An arginine on one of the target's helices is the most distinctive residue of this site: its long, charged side chain meets both an aspartate and a histidine of the starting antibody. The target is an HPt domain-containing protein from Eubacteriales, and the binder is an antibody Fv.

Target sequence: MNQEIKEELSAAGVNMKEALERLMNNEMLLERLLIKFKADKNFEGLEKALGEQKYEEAFHCAHTLKGVAGNLGMEKLMEADIVVVEKLRSQNYDGIETDMEAVRNAYTSVMDVIQKIG

Starting design: VH: QVQLVQSGAEVKKPGASVKVSCKASGYTFTGYDIHWVRQAPGQGLEWMGRIHPKSGATKYAPRLQDRVTMTRDTSTSTVYMELSSLRSEDTAVYYCARDSDYRSPDDTPFLYWGQGTTVTVSS VL: DVVMTQSPLSLPVTLGQPASISCKSSQSVSDFYGFLYLNWFQQRPGQSPRRLIYKASNRDSGVPDRFSGSGSGTDFTLKISRVEAEDVGVYYCMQEYYPPYTFGQGTRLEIK

Folding the sequences together gives this model.
């Protein structure tokens, strides 16, 4: 990854230092996993499950997305997703649509940069 | 310091129910799920289910869902596990255990454990 | 349910020698990215279980560096580089990828 892409990832809420440290400072591996994120179905699955009121399925998608975002250093996405995960875990869905707007915004911001990687 | 302190040993007859308590301290009780895991004599560990203490929401292992109920009392920071229609196979040590910090990407279960509660089911 | 199979079930070891415990899952506990959802616990005689290793290879705080974990999607290993008397107990692997969480049957480590 060139420096410009790294700066754009940081602006999209990726903690690049933390992401690299989690991967033993293997920059090539981080790049490969970010490219794999293009094909991740968890955000799409979360939106679909919530729209169909399948809250157990939504929880699995949201919880998986949180773990992925955390492992890849996507702090903004992870923090937004935690709010949704905890509402689904507690089975209290008040305001979850607004919380999903934050998730969607963070997801789109990081995905727009990732599309430029390869 | 995180502590999970469980109620004392129980002796029950087949067909009865048992209710085990787990009192939490040293952290924000409502912020972390509590799990129950049991261990029959000389056997391994079996996950029974979990409870979200703030809402009371639960998830149970499918094999036990007809007989297990988990509840909590937020005013005393205590979780309860009740197992009904007891059989001799339910003789075990019952543990409560807490998740790690859910805000961490390394959020994994069973970081902190209670001391265990022996439940003996015999006629 | 994912079945976790440990070997050996009984492991007598001479003090100061290495020990190795295998855990195999009936299906992969690896996510799309290759992250592994396999944990190791130690239960000393008369005590509650204690988590040693999470996500296959990460030691919990306070766990001695003589403990290490490794593995792939179905095949995992816990190693103790130099067994000490305090290591006596039963060791369990556990997967957290597919509900319900399931444990291996345990490996009893003894000093011979």
């Amino acid at each position: 990854m060139n420096q410009e892409i790294k700066e754009e990832l940081s602006a999209a809420g990726v903690n690049m230092k933390e992401a690299l440290e989690r991967l033993m400072n293997n920059e090539m591996l981080l790049e490969r996993l970010l490219i794999k994120f293009k094909a991740d179905k968890n955000f799409e699955g979360l939106e679909k499950a919530l729209g169909e009121q399948k809250y157990e399925e939504a929880f699995h998608c949201a919880h998986t997305l949180k773990g992925v975002a955390g492992n890849l250093g996507m702090e903004k996405l992870m923090e937004a997703d935690i709010v949704v995960v905890e509402k689904l875990r507690s089975q209290n869905y008040d305001g979850i649509e607004t919380d999903m707007e934050a998730v969607r915004n963070a997801y789109t911001s990081v995905m727009d940069v990732i599309q430029k990687i390869g | 310091q995180v502590q999970l302190v469980q109620s004392g040993a129980e002796v029950k007859k087949p067909g009865a129910s048992v209710k085990v308590s787990c009192k939490a301290s040293g952290y924000t009780f409502t912020g972390y799920d509590i799990h129950w895991v049991r261990q029959a004599p000389g056997q391994g560990l079996e996950w029974m289910g979990r409870i979200h203490p703030k809402s009371g929401a639960t998830k149970y292992a499918p094999r036990l869902q007809d007989r297990v109920t988990m509840t909590r009392d937020t005013s005393t920071s205590t979780v309860y596990m009740e197992l009904s229609s007891l059989r001799s196979e339910d003789t075990a040590v019952y543990y409560c255990a807490r998740d790690s910090d859910y805000r961490s990407p390394d959020d994994t279960p069973f970081l902190y454990w209670g001391q265990g509660t022996t439940v003996t089911v015999s006629s | 349910d994912v079945v976790m199979t440990q070997s050996p079930l009984s492991l007598p070891v001479t003090l100061g020698q290495p020990a190795s415990i295998s855990c195999k899952s009936s299906q992969s506990v690896s996510d799309f990215y290759g992250f592994l959802y396999l944990n190791w616990f130690q239960q000393r005689p008369g005590q509650s279980p204690r988590r040693l290793i999470y996500k296959a290879s990460n030691r919990d705080s306070g766990v001695p560096d003589r403990f290490s974990g490794s593995g792939s999607g179905t095949d995992f290993t816990l190693k103790i580089s130099r067994v000490e008397a305090e290591d006596v107990g039963v060791y369990y692997c556990m997967q957290e990828y597919y509900p319900p969480y399931t444990f291996g049957q345990g490996t009893r480590l003894e000093i011979k």

Binder residues are labelled VH or VL and numbered sequentially along each chain. All structures and outcomes here come from computation, and none has been measured in an experiment.

## Mutant 1: VH Tyr102→Trp

VH Tyr102, in CDR-H3, lies against target Ile82 and Glu86, and its backbone hydrogen-bonds to target Lys66. With tryptophan here, predicted affinity is essentially unchanged, so the starting design is kept. Tryptophan makes the same contacts, which suggests that a larger aromatic ring fits but finds nothing more to grip.

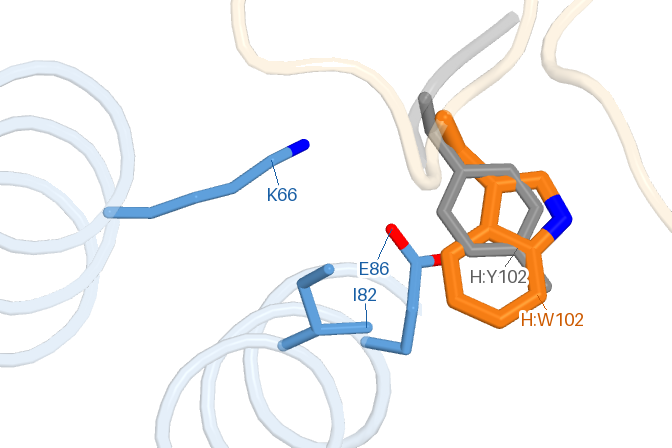
VH Tyr102→Trp, with the old side chain in gray, the new one in orange, and target Lys66, Ile82 and Glu86 in blue. Only one of the repeated predictions is pictured each time, with dashes for its possible hydrogen bonds; the text counts only contacts that most of the models share.

## Mutant 2: VH Asp33→Leu + VL Phe35→Ile

VH Asp33 in CDR-H1 forms a salt bridge with that distinctive target arginine, Arg89. VL Phe35 in CDR-L1 rests on target Leu23, Leu33 and Asn71. Replacing both decreases predicted affinity.

Leucine still touches Arg89 but cannot pair with its charge. Isoleucine only grazes Asn71, and nearby VL Tyr33 loses contact with target Leu33. Either the missing salt bridge or the looser packing could be responsible.

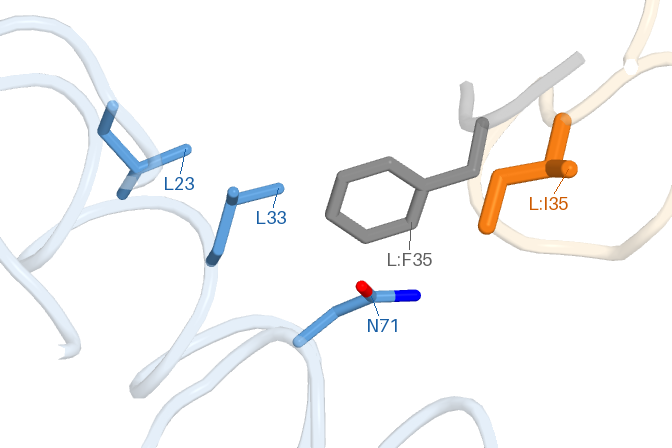
VL Phe35→Ile beside target Leu23, Leu33 and Asn71.

## Mutant 3: VH Ala57→Gln + VH Tyr102→Arg

The small VH Ala57 in CDR-H2 sits against target Ser90 and Gln91, while VH Tyr102 covers target Ile82 and Glu86. Predicted affinity decreases for this pair.

Glutamine keeps only a faint contact with Gln91, and VH Ser55 loses its hydrogen bond to the Ser90 backbone. The new arginine forms a salt bridge with Glu86, but leaves Ile82 and approaches the positive target Arg89. Repulsion may offset the new bridge, although the two substitutions cannot be judged separately.

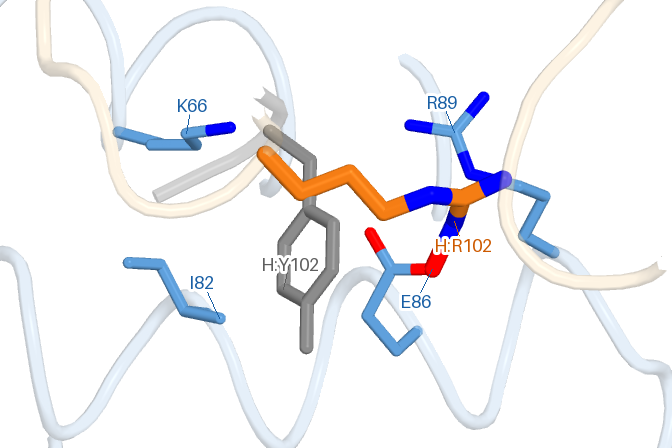
VH Tyr102→Arg with target Lys66, Ile82, Glu86 and Arg89.

## Mutant 4: VL Tyr33→Asp

VL Tyr33 in CDR-L1 nestles among target Leu33, Lys36, Phe37, Asp40 and Val68, and hydrogen-bonds to Asp40. With aspartate in its place, predicted affinity decreases sharply, and the complex can no longer be modelled reliably. A short, charged side chain probably leaves this largely nonpolar pocket unfilled, and it may also repel Asp40.

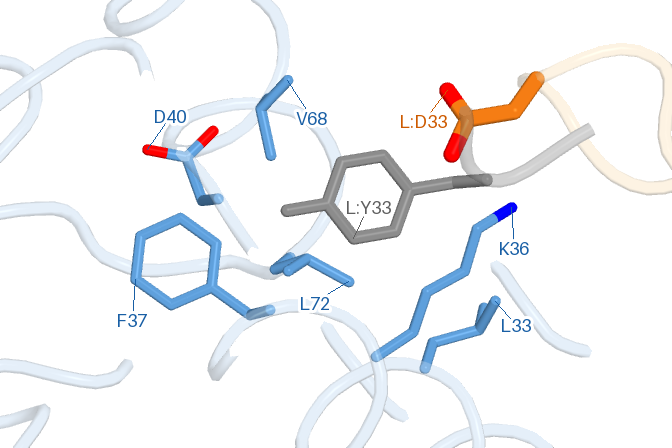
VL Tyr33→Asp among target Leu33, Lys36, Phe37, Asp40, Val68 and Leu72.

## Mutant 5: VH Pro105→Asp + VL Lys55→Tyr

VH Pro105 in CDR-H3 fits against target Arg22, Gly70 and Met78, whereas VL Lys55 in CDR-L2 just reaches target Asn71. The result is a large decrease in predicted affinity, with no dependable binding geometry. Aspartate would bring charge and flexibility where a rigid nonpolar ring sat, but losing the lysine may matter as much.

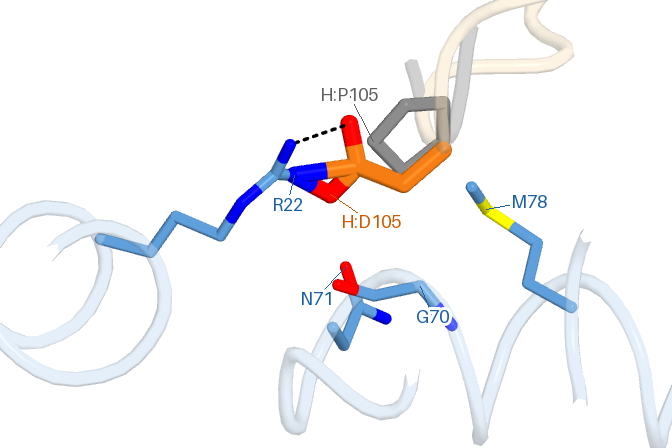
VH Pro105→Asp near target Arg22, Gly70, Asn71 and Met78.

## Mutant 6: VH Thr58→Leu + VL Phe35→Thr

VH Thr58 makes a marginal contact with target Gln91, and VL Phe35 lies on target Leu23, Leu33 and Asn71. Predicted affinity decreases steeply, and the antibody's placement becomes uncertain. Small, polar threonine is unlikely to cover the leucines as a phenyl ring does, though the VH substitution may contribute too.

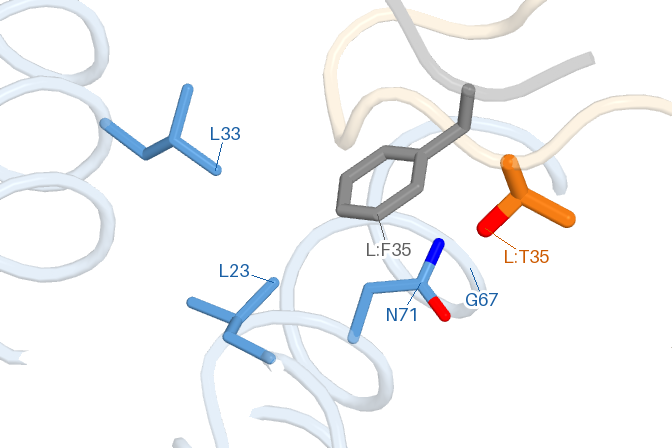
VL Phe35→Thr, overlaid on the earlier design's pose, with target Leu23, Leu33, Gly67 and Asn71.

## Mutant 7: VH Ser55→Thr

VH Ser55 in CDR-H2 touches target Ser90 and hydrogen-bonds to its backbone. Threonine increases predicted affinity, and this mutant becomes the best design so far, on which the next substitutions are made.

Threonine makes the same contacts as serine, so these do not explain the gain. Its extra methyl group may improve the fit or hold the hydroxyl in a useful orientation.

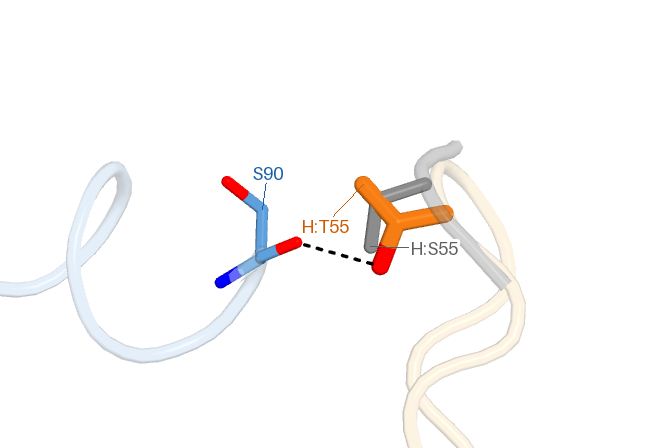
VH Ser55→Thr next to target Ser90.

## Mutant 8: VH Pro105→Tyr

VH Pro105, which contacts target Arg22, Gly70 and Met78, is now replaced on its own. Predicted affinity decreases greatly, and no trustworthy complex emerges. Glycine has no side chain, so a compact residue can come close to the helix at Gly70. Tyrosine may be too bulky for that, and, like aspartate, it lacks the ring by which proline restrains the loop's backbone.

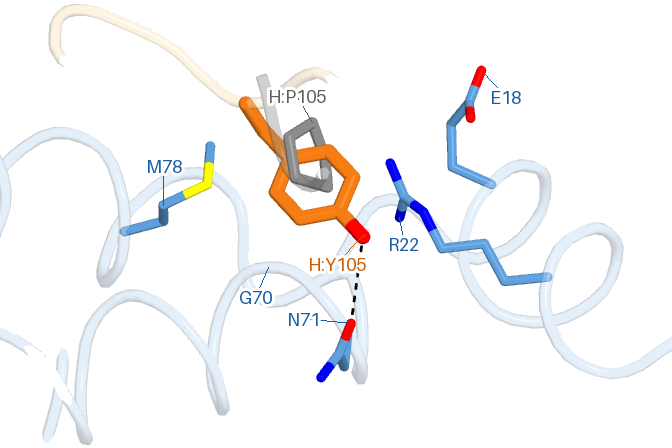
VH Pro105→Tyr with target Glu18, Arg22, Gly70, Asn71 and Met78.

## Mutant 9: VH Lys59→His + VH Tyr102→Asp

VH Lys59 forms a salt bridge with target Glu56. In the best design so far, VH Tyr102 engages the target through its backbone hydrogen bond to Lys66. Together the substitutions cause a large decrease in predicted affinity and leave the binding mode unresolved. Histidine, shorter and mostly neutral, is probably a poor partner for Glu56, while aspartate could be repelled by target Glu86. Their shares are unknown.

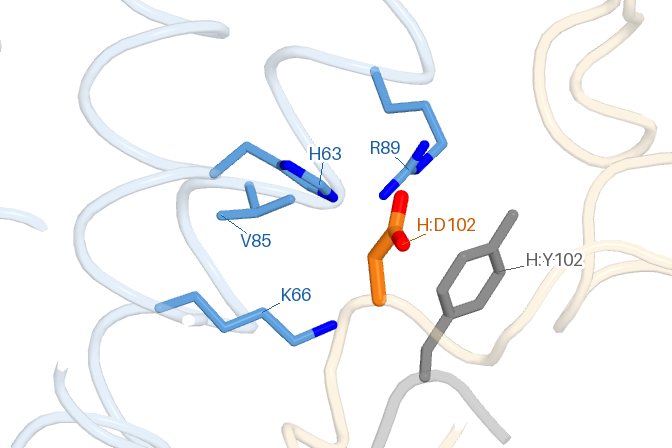
VH Tyr102→Asp, overlaid on the earlier design's pose, with target His63, Lys66, Val85 and Arg89.

## Mutant 10: VH Tyr102→Ile + VL Lys55→Ile

VH Tyr102 bonds through its backbone to target Lys66, and VL Lys55 now lies near the like charge of target Arg22. With isoleucine at both positions, predicted affinity decreases sharply, and there is no reliable structure to inspect. A backbone bond needs no particular side chain, but branched isoleucine might distort the loop that presents it. The VL substitution could equally be the cause.

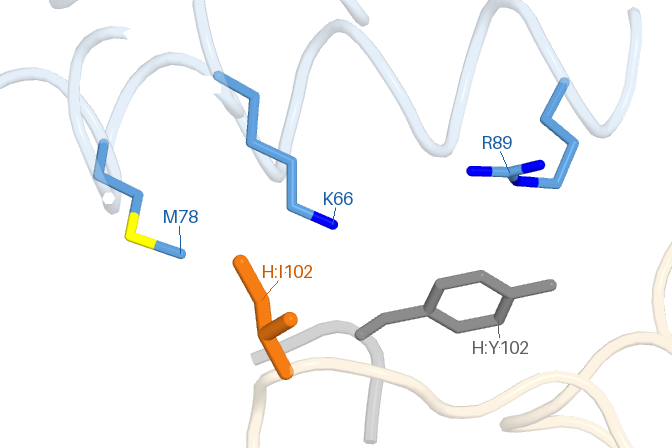
VH Tyr102→Ile, overlaid on the earlier design's pose, with target Lys66, Met78 and Arg89.

## Mutant 11: VL Tyr33→Phe

VL Tyr33 fills the pocket around target Phe37 and Val68, and this substitution removes the hydroxyl that bonds to target Asp40. Predicted affinity stays about level, and tyrosine is retained.

Phenylalanine keeps most of the pocket contacts but loses the hydrogen bond and target Leu33, while VL Phe35 leaves target Leu23. Elsewhere, VH Thr58 and VL Tyr97 gain backbone hydrogen bonds with target Gln91 and His60, respectively. Set beside the aspartate mutant, this suggests that the ring matters more than the hydroxyl, although the new bonds may mask a loss.

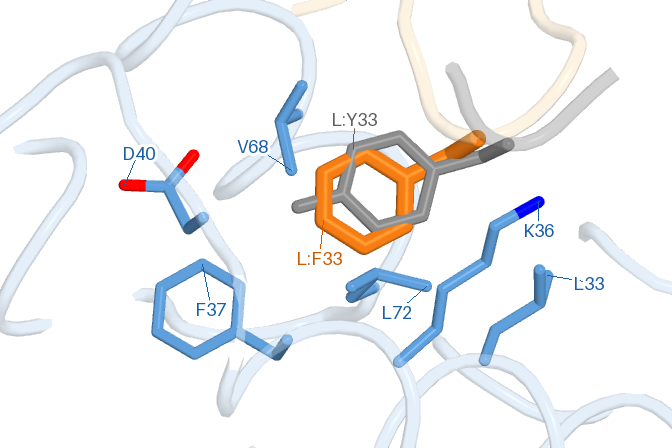
VL Tyr33→Phe among target Leu33, Lys36, Phe37, Asp40, Val68 and Leu72.

## Mutant 12: VH Arg50→Phe

VH Arg50 in CDR-H2 sits close to target Arg89, one positive charge beside another. Phenylalanine decreases predicted affinity by a wide margin, and no convincing arrangement of the complex is found. The like-charge contact does not explain this. The arginine may support the surrounding loops or offer polar interactions that a phenyl ring cannot.

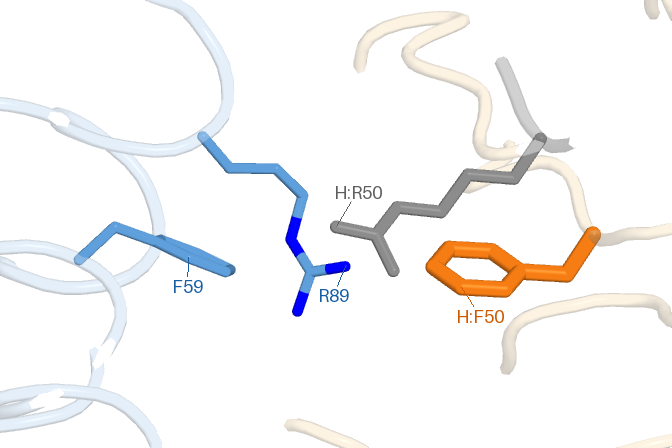
VH Arg50→Phe near target Phe59 and Arg89.

## Mutant 13: VL Lys55→Leu

VL Lys55, near the positive target Arg22, is exchanged alone for a neutral residue. A large decrease in predicted affinity follows.

Leucine only brushes target Asn71, and contacts shift across the interface. VL Tyr37 and VH His52 gain hydrogen bonds to target Asn71 and Arg89, respectively, but target Ser90 loses its contact with VH His52 and its bond to VH Thr55. The lysine may help set how the whole Fv sits, which would also fit the paired mutants with tyrosine or isoleucine here.

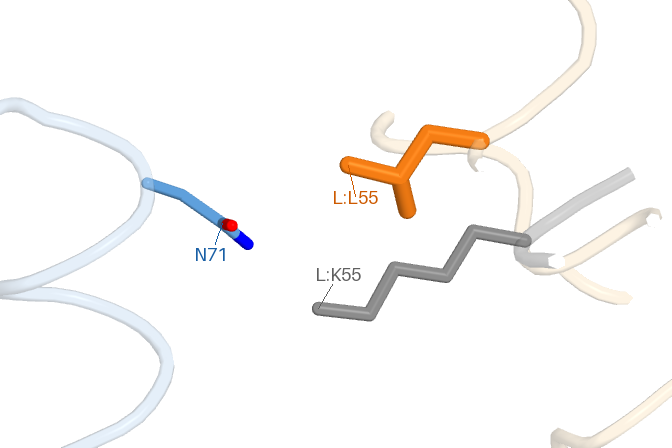
VL Lys55→Leu beside target Asn71.

## Mutant 14: VH Gly31→Asp + VL Asp31→Asn

Neither VH Gly31 in CDR-H1 nor VL Asp31 in CDR-L1 touches the target consistently. Predicted affinity increases, and both substitutions join VH Thr55 in the best design so far.

The new residues make only glancing contacts, VH Asp31 with target Glu86 and VL Asn31 with target Val68. Farther away, VH Asp107 gains a hydrogen bond to target His63, the charge of VH Arg50 no longer crowds target Arg89, and VL Phe35 leaves target Leu23. The benefit may therefore be indirect, and it cannot be assigned to either substitution alone.

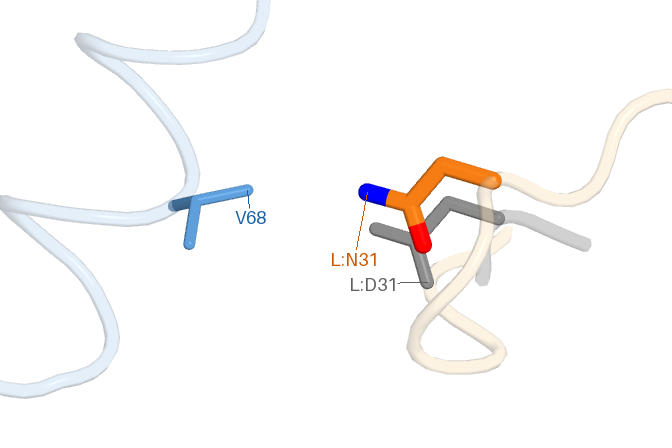
VL Asp31→Asn near target Val68.

## Mutant 15: VH Arg103→Lys + VL Phe35→Tyr

VH Arg103 skims target Met78 and Ile82, and VL Phe35 rests on target Leu33 and Asn71. Both substitutions are conservative, yet predicted affinity decreases steeply and the modelled complex is unreliable. The added hydroxyl may lack room against the target, or lysine may fail to replace the arginine's hydrogen bonding within the antibody.

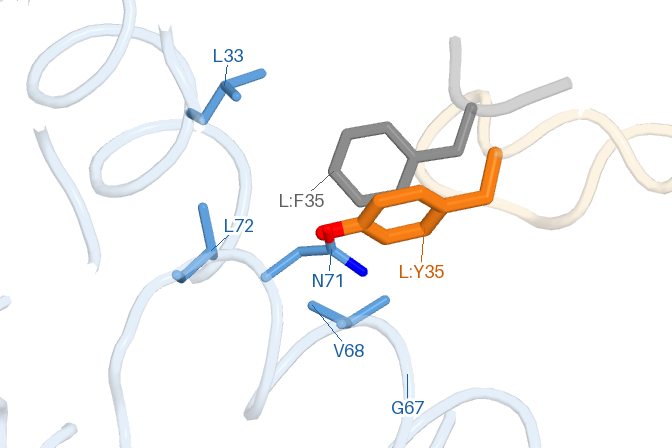
VL Phe35→Tyr, overlaid on the earlier design's pose, with target Leu33, Gly67, Val68, Asn71 and Leu72.

## Mutant 16: VH Thr55→Ser

VH Thr55 touches target Ser90 and bonds to its backbone. Returning it to serine decreases predicted affinity, so threonine stays.

Serine keeps both local contacts, but VH Asp107 loses its hydrogen bond to target His63 and a salt bridge to target Arg89. That arginine instead pairs with VH Asp33 and again lies near the charge of VH Arg50. Threonine is thus preferred in two backgrounds, perhaps because it steadies CDR-H2 beside Arg89.

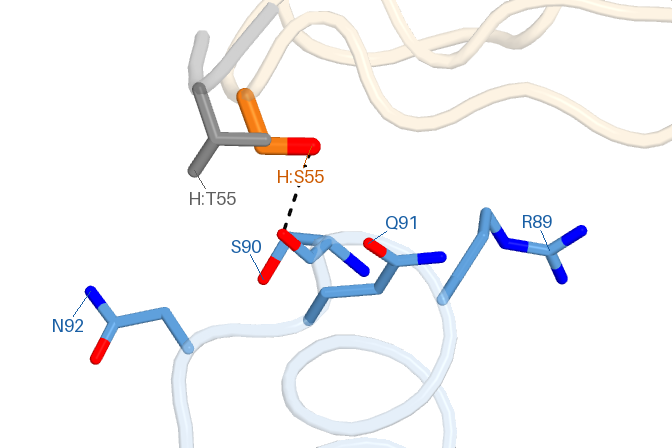
VH Thr55→Ser with target Arg89, Ser90, Gln91 and Asn92.

## The final design

The best design overall is mutant 14, which carries VH Gly31→Asp + VH Ser55→Thr + VL Asp31→Asn. Its predicted affinity is higher than that of the start, and its interface is modelled with moderate confidence.

Final design: VH: QVQLVQSGAEVKKPGASVKVSCKASGYTFTDYDIHWVRQAPGQGLEWMGRIHPKTGATKYAPRLQDRVTMTRDTSTSTVYMELSSLRSEDTAVYYCARDSDYRSPDDTPFLYWGQGTTVTVSS VL: DVVMTQSPLSLPVTLGQPASISCKSSQSVSNFYGFLYLNWFQQRPGQSPRRLIYKASNRDSGVPDRFSGSGSGTDFTLKISRVEAEDVGVYYCMQEYYPPYTFGQGTRLEIK

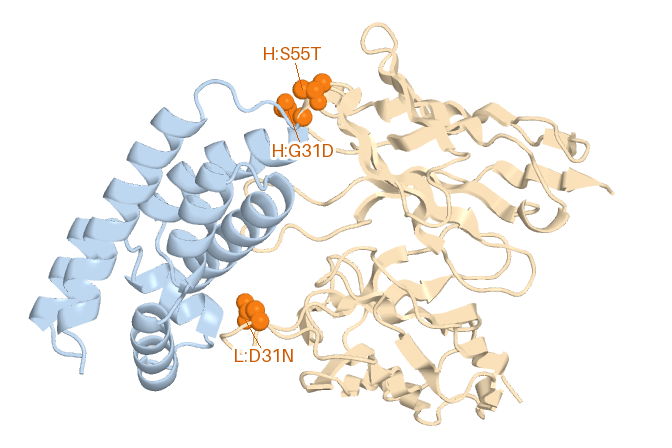
The final complex, with the target in pale blue, the binder in pale orange, and the side chains that differ from the start as orange spheres.

## What this target wants

The predictions favor an aromatic ring at VL 33, either tyrosine or phenylalanine, for the pocket around target Phe37 and Val68, and a compact proline at VH 105 against target Gly70 and Met78. They also point to phenylalanine at VL 35 and tyrosine or tryptophan at VH 102, although the losses at these positions all come from paired substitutions.

Around this packing, the favored design matches charges: VH Lys59 with target Glu56, VH Asp106 with target Arg22, and VH Asp107 with target Lys66 and Arg89. VH Asp33, Arg50 and His52 also gather around Arg89, with Arg50 bonding to its backbone. The predicted gains come from modest changes, namely threonine at VH 55 beside target Ser90, and VH Asp31 together with VL Asn31.

The predictions argue against aspartate in the VL 33 pocket, a bulky ring at VH 105, and hydrophobic replacements for VH Arg50 or VL Lys55, even where a nearby like charge makes those residues look dispensable.